The target is an ACT domain-containing protein from an unclassified Psychromonas.

Target sequence: MSNQILLTITGEYHVNLVNMLSEKTHALEGKWLNSKINHIDNQMAGLIKVELDPQHLKQLIDDIKQLGLTVTWMELPPIVEDQVTRFNLSIDAKDRLGLVKDISAVLNDYDLQLQNMECNRIGVPDIGGTVFTSHFHISTVNPLDQDELLKSLQQISTDLVADIKKL

Starting nanobody, numbered sequentially along its chain: DVQLQESGGGSVQAGGSLTLSCTASGLGNNSNWMGWYRQAPGKERELIATILISGSASYKDSVQGRFIITRDNTGDNTKSTVTLQMNRLKPEDTAVYYCNTLSSTDDGDTWGQGTRVTVSS

Folding the sequences together gives this model.
């Protein structure tokens, strides 16, 4: 009987890392159901959902550790699929301290779940300043008034530009 | 520190039944996996039954349908009692039986003394 297991993995990024992890899983007749793997510089972190016979779990964990990675795991309960609406939200602004905090507070006020966030700070030589750029993948089970959300975000800074697109 | 104590072994005739027990303490407070292993004389230790904290169980083909693994956890999952009900025992089931665990705080390197099961023809 197979169960769904969530793996949490950290360590150094290597160009073949995803291939090595998938091969270890496949060798134990496990299926990758879903994954979110990313790296910043040469360090990686990932979440991998695997369908696996519990008899193979210890070996899989040992195999991942042998790759030099840190791994923890948890058993996932049976899936209850929520019907959610997903959006892409892009926000650009002149950089300042506290921008991420202020943006996050607005998203929280609208009960938005953050599925993914990527933020960067880019120097712009022609302007002599730093621009904050960001992309958010958000979801909600509730109706979302997109115009009200954009107005709330605009209150954060006068130079903030936000765009939202339903997926 | 994980501590494991097996009990319930003994001698029975073929076709008989035995119930083994494993009390585990010092488990992490997250998910854990418990396994029963056995080692017959001159053989390697083999995994025969597993159970997750949810109660989801898996069995080696040689014991499927004859052995039943169950578990009872404390409310915070730091202690477990795992039971292996062994039915329709065969002489080839003769072995020392061990339990072991895998959790966020233990990698399964700790073994107890085991409990001996002897099945006579």
């Amino acid at each position: 009987m197979s169960n769904q297991i969530l793996l949490t993995i950290t360590g150094e990024y290597h160009v073949n890392l995803v291939n090595m992890l998938s091969e270890k899983t496949h060798a134990l007749e496990g299926k990758w159901l879903n994954s979110k793997i990313n790296h910043i510089d040469n360090q990686m972190a990932g979440l991998i959902k695997v369908e696996l016979d519990p008899q193979h779990l210890k070996q899989l964990i040992d195999d991942i550790k042998q790759l030099g990675l840190t791994v923890t795991w948890m058993e996932l309960p049976p899936i209850v699929e929520d019907q959610v609406t997903r959006f892409n939200l892009s926000i650009d602004a002149k950089d300042r301290l506290g921008l991420v905090k202020d943006i996050s507070a607005v998203l929280n006020d609208y009960d938005l779940q953050l599925q993914n966030m990527e933020c960067n700070r880019i120097g712009v030589p022609d302007i002599g300043g730093t621009v904050f750029t960001s992309h958010f993948h958000i979801s909600t089970v509730n109706p979302l008034d997109q115009d009200e959300l954009l107005k709330s975000l605009q209150q954060i800074s006068t130079d903030l530009v936000a765009d939202i697109k339903k997926l | 520190d994980v501590q494991l104590q097996e009990s319930g072994g003994g001698s029975v005739q073929a076709g008989g039944s035995l119930t083994l027990s494993c009390t585990a303490s010092g488990l992490g407070n997250n998910s854990n996996w418990m396994g029963w292993y056995r080692q017959a004389p001159g053989k390697e230790r083999e995994l025969i039954a597993t159970i997750l904290i949810s109660g989801s169980a898996s069995y080696k083909d040689s014991v499927q349908g004859r052995f039943i693994i169950t578990r009872d956890n404390t409310g915070d999952n730091t202690k477990s009692t795992v039971t292996l009900q062994m039915n329709r025992l065969k002489p080839e089931d003769t072995a020392v039986y061990y339990c072991n665990t895998l959790s966020s705080t233990d990698d399964g390197d700790t073994w107890g003394q085991g409990t001996r099961v002897t099945v006579s023809s």

Nothing here is measured in a lab: every structure and every effect on binding is a computer prediction.

Q: Do Leu52→Phe and Ser58→Met, both in the binder's CDR2, sacrifice predicted binding strength?

A: Yes, a great deal. In the starting design, our incumbent, Leu52 nestles against the target's Asn3, Pro54, Trp73 and Glu75, while Ser58 hydrogen-bonds to target Asp53 and touches Pro54. Methionine cannot make that side-chain bond, but the mutant has no reliable pose, and either edit could be responsible.

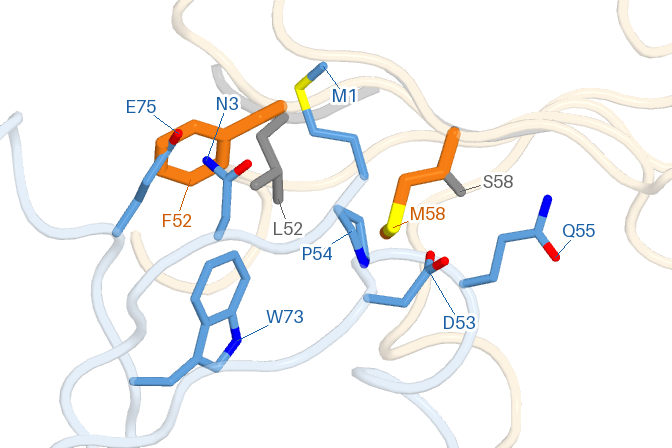
Leu52→Phe and Ser58→Met, overlaid on the incumbent's pose near target Asp53, Pro54 and Trp73, with old side chains gray, new ones orange and target residues blue. Dashes in these pictures mark polar contacts in a single prediction; the text follows the consensus of the predictions, so the two can differ.

Q: After Leu52→Phe and Tyr59→Arg in CDR2, is the binder expected to hold the target more or less avidly?

A: Less avidly, it seems, and its placement becomes uncertain. Binder Tyr59 only grazes target Gln55, so suspicion falls on the much more involved position 52.

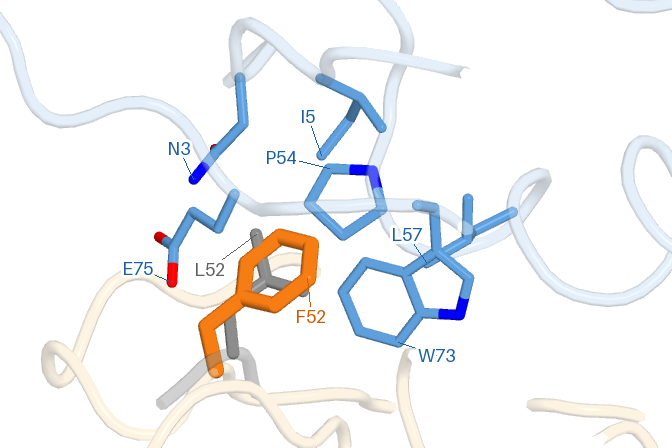
Leu52→Phe beside target Asn3, Pro54, Trp73 and Glu75.

Q: Are Tyr59→Arg and the CDR3 edit Ser103→Ala tolerated without loss of predicted affinity?

A: Yes, it is about unchanged, and the incumbent stays. Binder Arg59 finds no lasting partner. Ser103 only brushed target Trp73, whereas Ala103 hydrogen-bonds to it through the backbone. With arginine tolerated here, phenylalanine looks the likelier cause of the previous loss.

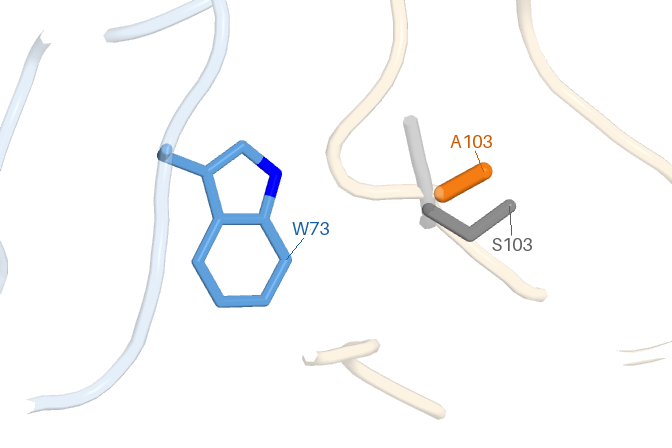
Ser103→Ala beside target Trp73.

Q: Do Ser31→Asn in CDR1 and Leu52→Gln cost modelled binding strength?

A: Yes, heavily, and no convincing complex forms. Binder Ser31 lies against target Trp73 and hydrogen-bonds to the backbone of Glu75, both on a strand. Lengthening it may disturb that fit, while glutamine puts a polar amide where leucine offered a nonpolar surface.

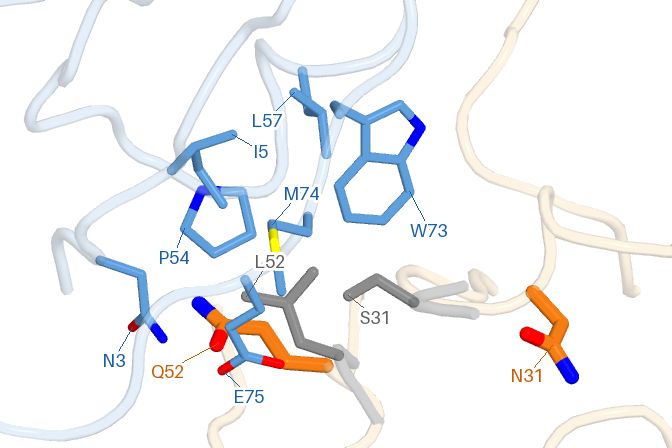
Leu52→Gln and Ser31→Asn, overlaid on the incumbent's pose near target Pro54, Trp73 and Glu75.

Q: After Thr50→Asn in CDR2 and Leu102→Tyr in CDR3, is predicted binding more or less avid?

A: Apparently neither, so the incumbent stands. Binder position 50 trades contact with target Gln55 for packing on Pro54 and a hydrogen bond to its backbone. Tyr102 keeps leucine's contacts with target Lys58 and Trp73 but gives up Leu57 and Ile61. Binder Ile53 and Ser58 gain hydrogen bonds to target Glu75 and Gln55, respectively. Gains and losses may simply cancel.

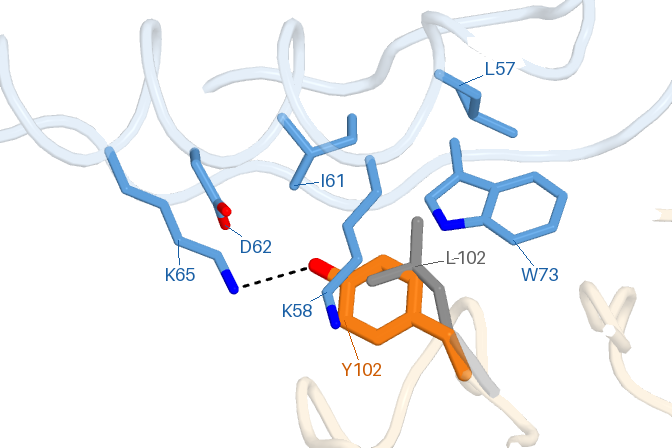
Leu102→Tyr among target Leu57, Lys58, Ile61 and Trp73.

Q: Are Thr50→Asp and Ser54→Asn, both in CDR2, tolerated without loss of computed affinity?

A: No, much of it is lost, along with any dependable pose. Binder Thr50 rests on target Gln55, and Ser54 hydrogen-bonds to target Glu75 through both backbone and side chain. Since neutral asparagine was accepted at 50, the similarly shaped aspartate may suffer for its charge, though Asn54 could also be responsible.

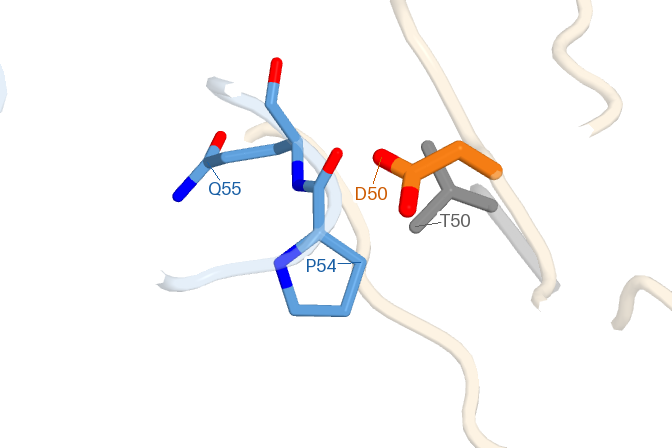
Thr50→Asp beside target Pro54 and Gln55.

Q: Does Ser103→Glu alone sacrifice predicted binding strength?

A: No, strength is about the same, and the edit is not kept. Like alanine, glutamate turns a glancing contact with target Trp73 into a backbone hydrogen bond. The backbones of binder Ile48 and Ile53 also gain bonds to target Gln55 and Glu75, respectively. More hydrogen bonds evidently need not mean a better prediction.

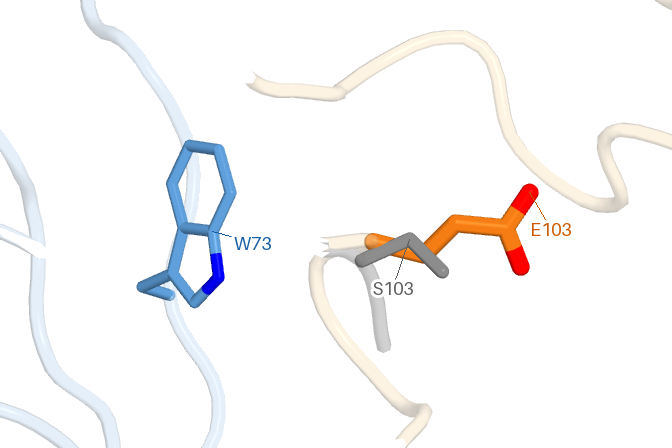
Ser103→Glu beside target Trp73.

Q: After Ser31→Asn and Leu52→Asn, should the binder hold on more or less avidly?

A: Far less avidly, by prediction, with no settled pose. A shorter amide at binder position 52 does no better than glutamine at replacing leucine against target Pro54 and Trp73. Both mutants also carry Asn31, however, so we cannot separate the two positions.

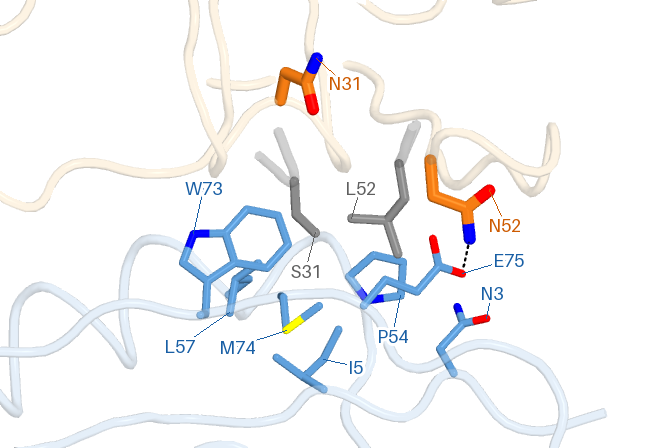
Leu52→Asn and Ser31→Asn near target Asn3, Pro54, Trp73 and Glu75.

Q: Is Ser54→Arg tolerated without loss of modelled affinity?

A: Yes, with affinity essentially unchanged, so the incumbent remains. Binder Arg54 loses serine's side-chain bond to target Glu75, keeps the backbone bond, and lies against Glu75 and Pro77. Despite the opposite charges, no salt bridge appears. The hydroxyl seems replaceable in this design.

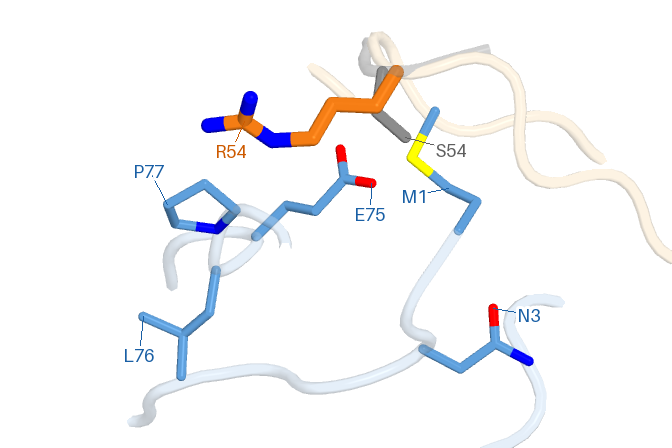
Ser54→Arg beside target Glu75 and Pro77.

Q: Do Ser58→Asn and Leu102→Ile give up predicted binding strength?

A: Yes, strength falls and the pose becomes doubtful. Asparagine may not reproduce binder Ser58's bond to target Asp53. Isoleucine branches closer to the backbone than leucine and may fit differently against target Leu57, Lys58, Ile61 and Trp73. Either could explain the loss.

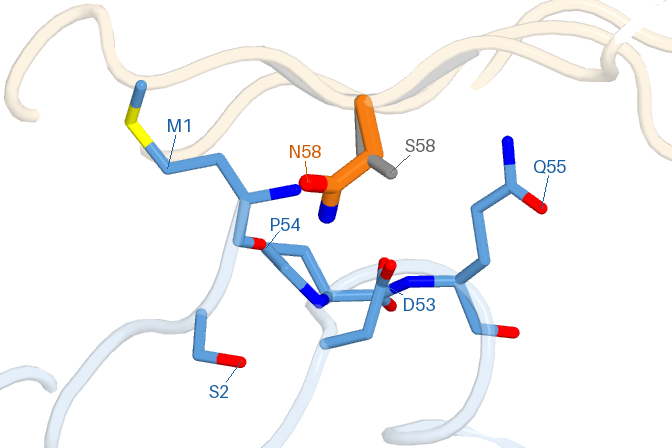
Ser58→Asn, overlaid on the incumbent's pose near target Asp53, Pro54 and Gln55.

Q: After Leu52→Tyr and Ser56→Trp in CDR2, is binding expected to be more or less avid?

A: More avid, it seems, and this mutant becomes the incumbent. Binder Tyr52 keeps leucine's contacts with target Asn3, Pro54 and Glu75, leaves Trp73, reaches Ile5 and Asp53, and hydrogen-bonds to the backbone of the target's own Leu52. Phenylalanine lacks the hydroxyl for such a bond, which may explain the contrast.

Binder Ser56 only hydrogen-bonded to target Asn3, whereas the broad ring of Trp56 covers Met1, Ser2, Asn3 and Pro54. Elsewhere, binder Tyr37 gains a bond to target Lys58, while binder Ser54 loses its side-chain bond to Glu75 and Leu102 slips off Trp73. The two edits arrive together, so neither earns sole credit.

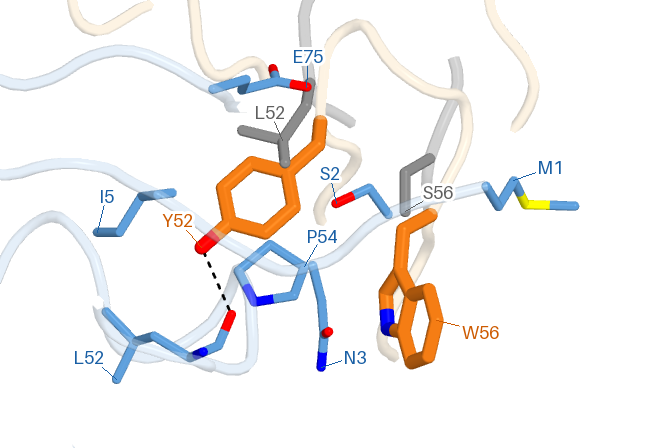
Leu52→Tyr and Ser56→Trp against target Met1, Ser2, Asn3, Ile5, Leu52 and Pro54.

Q: Are Asn32→Leu in CDR1 and Tyr52→His tolerated without loss of predicted affinity?

A: No, it drops sharply, and the binder cannot be placed with confidence. Binder Asn32 only skims target Trp73 and Glu75. Histidine is shorter than tyrosine and probably cannot span the same contacts or reach the backbone of target Leu52, though Leu32 might also disturb its own loop.

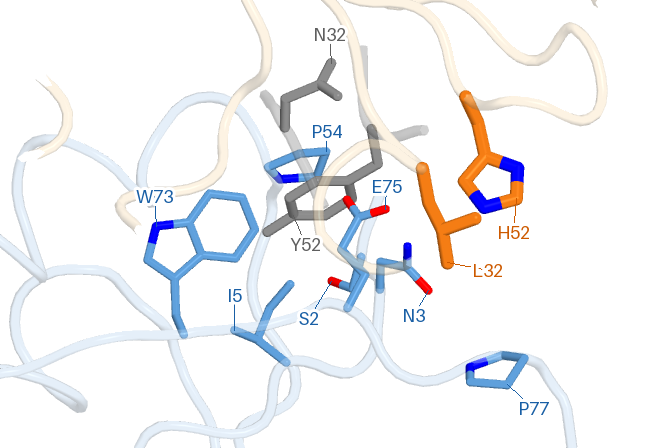
Tyr52→His and Asn32→Leu near target Asn3, Ile5, Pro54, Trp73 and Glu75.

Q: Do Ser54→Glu and Leu102→Val sacrifice computed binding strength?

A: Yes, severely, leaving no trustworthy pose. Binder Ser54 now hydrogen-bonds to the backbone of target Ser2 and, through its own backbone, to Glu75, which might repel an incoming glutamate. Valine may also fall short of target Lys58, where binder Leu102 rests.

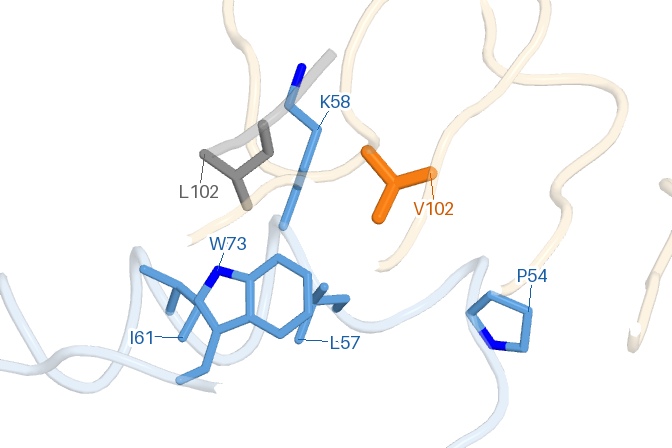
Leu102→Val, overlaid on the incumbent's pose near target Leu57, Lys58 and Trp73.

Q: After Thr50→Glu and the CDR3 edit Asp109→Gln, is modelled binding more or less avid?

A: Much less avid, with the pose unresolved. In the incumbent, binder Asp109 forms a salt bridge with target Lys58, which neutral glutamine cannot do. Thr50 sits against target Pro54 and Gln55 and bonds to the latter's backbone, perhaps a poor place for an acid. Both explanations are plausible.

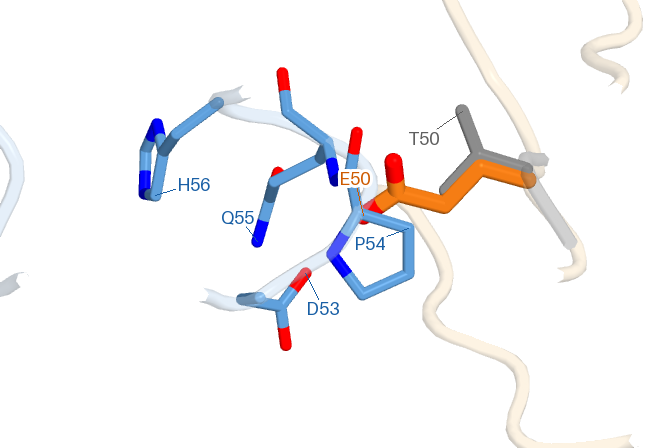
Thr50→Glu, overlaid on the incumbent's pose near target Asp53, Pro54 and Gln55.

Q: Can the binder take Ser54→Pro and Ser103→Val without losing predicted affinity?

A: No, the loss is large and no clear pose emerges. Proline has neither a hydroxyl nor a backbone NH, so it threatens binder Ser54's bonds to target Ser2 and Glu75. Position 103, whose backbone bonds to target Trp73, accepted alanine and glutamate earlier, making proline the stronger suspect, although branched valine is not cleared.

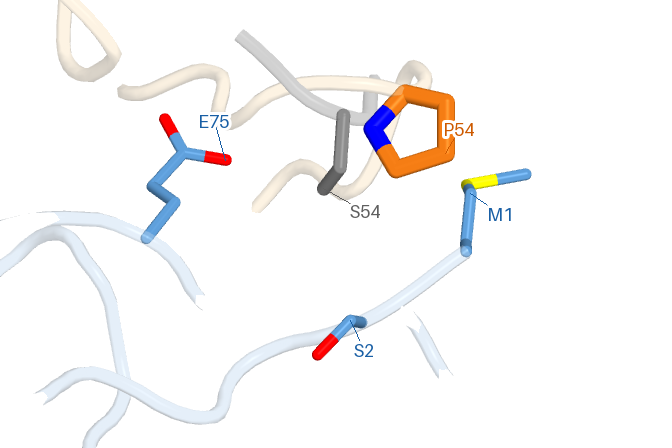
Ser54→Pro, overlaid on the incumbent's pose near target Met1, Ser2 and Glu75.

Q: Do Ile53→Met in CDR2 and Ser104→Gly in CDR3 sacrifice predicted binding strength?

A: No, strength improves, and both edits enter the incumbent. Binder Met53 touches target Glu75 and bonds to it through the backbone, just as isoleucine did. Gly104 keeps serine's backbone-to-backbone bond with target Trp73 but loses the packing, and binder Ser31 loses its packing on Glu75. These contacts do not explain the gain; perhaps glycine lets the loop settle more easily.

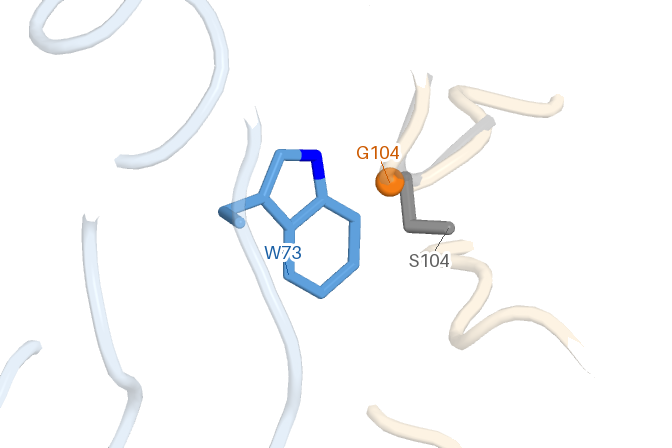
Ser104→Gly beside target Trp73.

Q: After Trp33→Leu in CDR1, is the binder predicted to bind more or less avidly?

A: More avidly, and this single edit is carried forward. Binder Leu33 keeps tryptophan's packing on target Pro54, Leu57 and Trp73, while giving up contact with Lys58 and a hydrogen bond to the Pro54 backbone. Binder Ser58 shifts its bond with target Gln55 to that residue's backbone, and binder Thr50 and Asn100 lose bonds to Gln55 and Lys58, respectively. A smaller nonpolar side chain may fit this hydrophobic patch more comfortably.

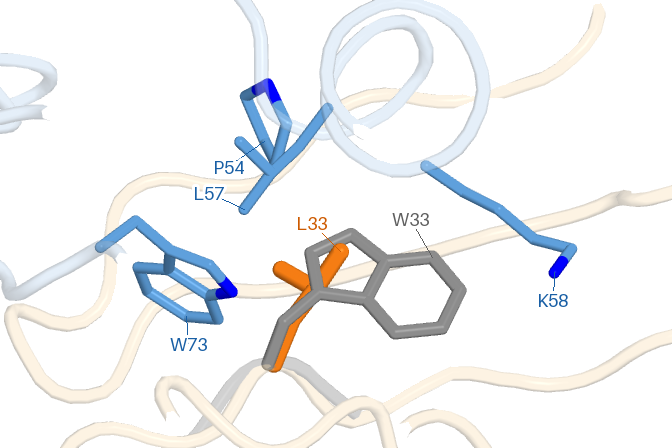
Trp33→Leu against target Pro54, Leu57, Lys58 and Trp73.

Q: Are Ser54→Ala and Gly55→Val in CDR2 tolerated without loss of expected affinity?

A: No, it falls steeply, and the pose is no longer credible. Binder Ser54 now packs against target Met1 and Ser2, and alanine removes its hydroxyl bond to the Ser2 backbone. Gly55 hardly meets target Met1, but may allow a turn that valine resists. The incumbent stays.

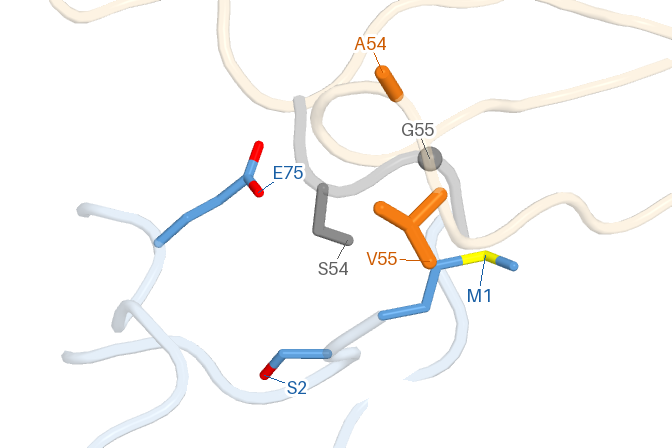
Ser54→Ala and Gly55→Val, overlaid on the incumbent's pose near target Met1, Ser2 and Glu75.

The best design carries Trp33→Leu, Leu52→Tyr, Ile53→Met, Ser56→Trp and Ser104→Gly. It is predicted to bind far better than the start, with a confidently modelled interface.

Its sequence: DVQLQESGGGSVQAGGSLTLSCTASGLGNNSNLMGWYRQAPGKERELIATIYMSGWASYKDSVQGRFIITRDNTGDNTKSTVTLQMNRLKPEDTAVYYCNTLSGTDDGDTWGQGTRVTVSS

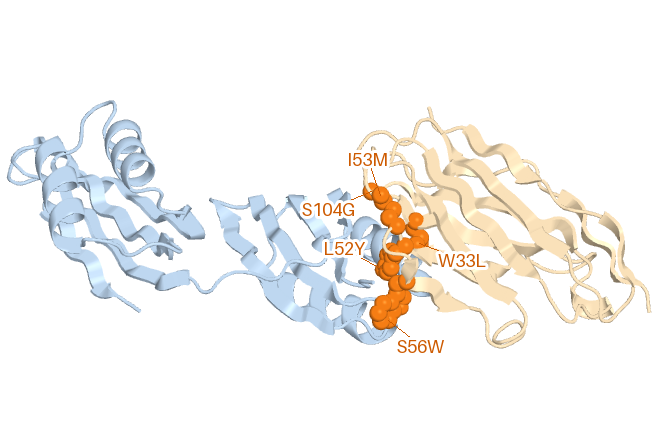
The whole final complex, with the target pale blue, the binder pale orange and the side chains that differ from the start as orange spheres.

So what does this target want? The predictions favor nonpolar packing around its Pro54, Leu57 and Trp73, with leucine preferred to tryptophan at binder position 33 and leucine retained at 102. They favor binder Tyr52 and Trp56 as a pair, the tyrosine bonding to the backbone of target Leu52 and the tryptophan covering the target's N-terminus.

Along the target strand from Trp73 to Glu75, they favor backbone hydrogen bonds from binder positions 53, 54, 103 and 104, with Met53 and Gly104 succeeding together. The best design also keeps small hydroxyl side chains at binder positions 31, 50, 54 and 58, and Asp109 opposite target Lys58.

The predictions discourage binder acids at 50 and 54, proline at 54, phenylalanine, histidine or amides at 52, asparagine at 31, longer side chains at 58, isoleucine or valine at 102, and valine at 55. Each was tried only alongside another edit, so these warnings remain provisional.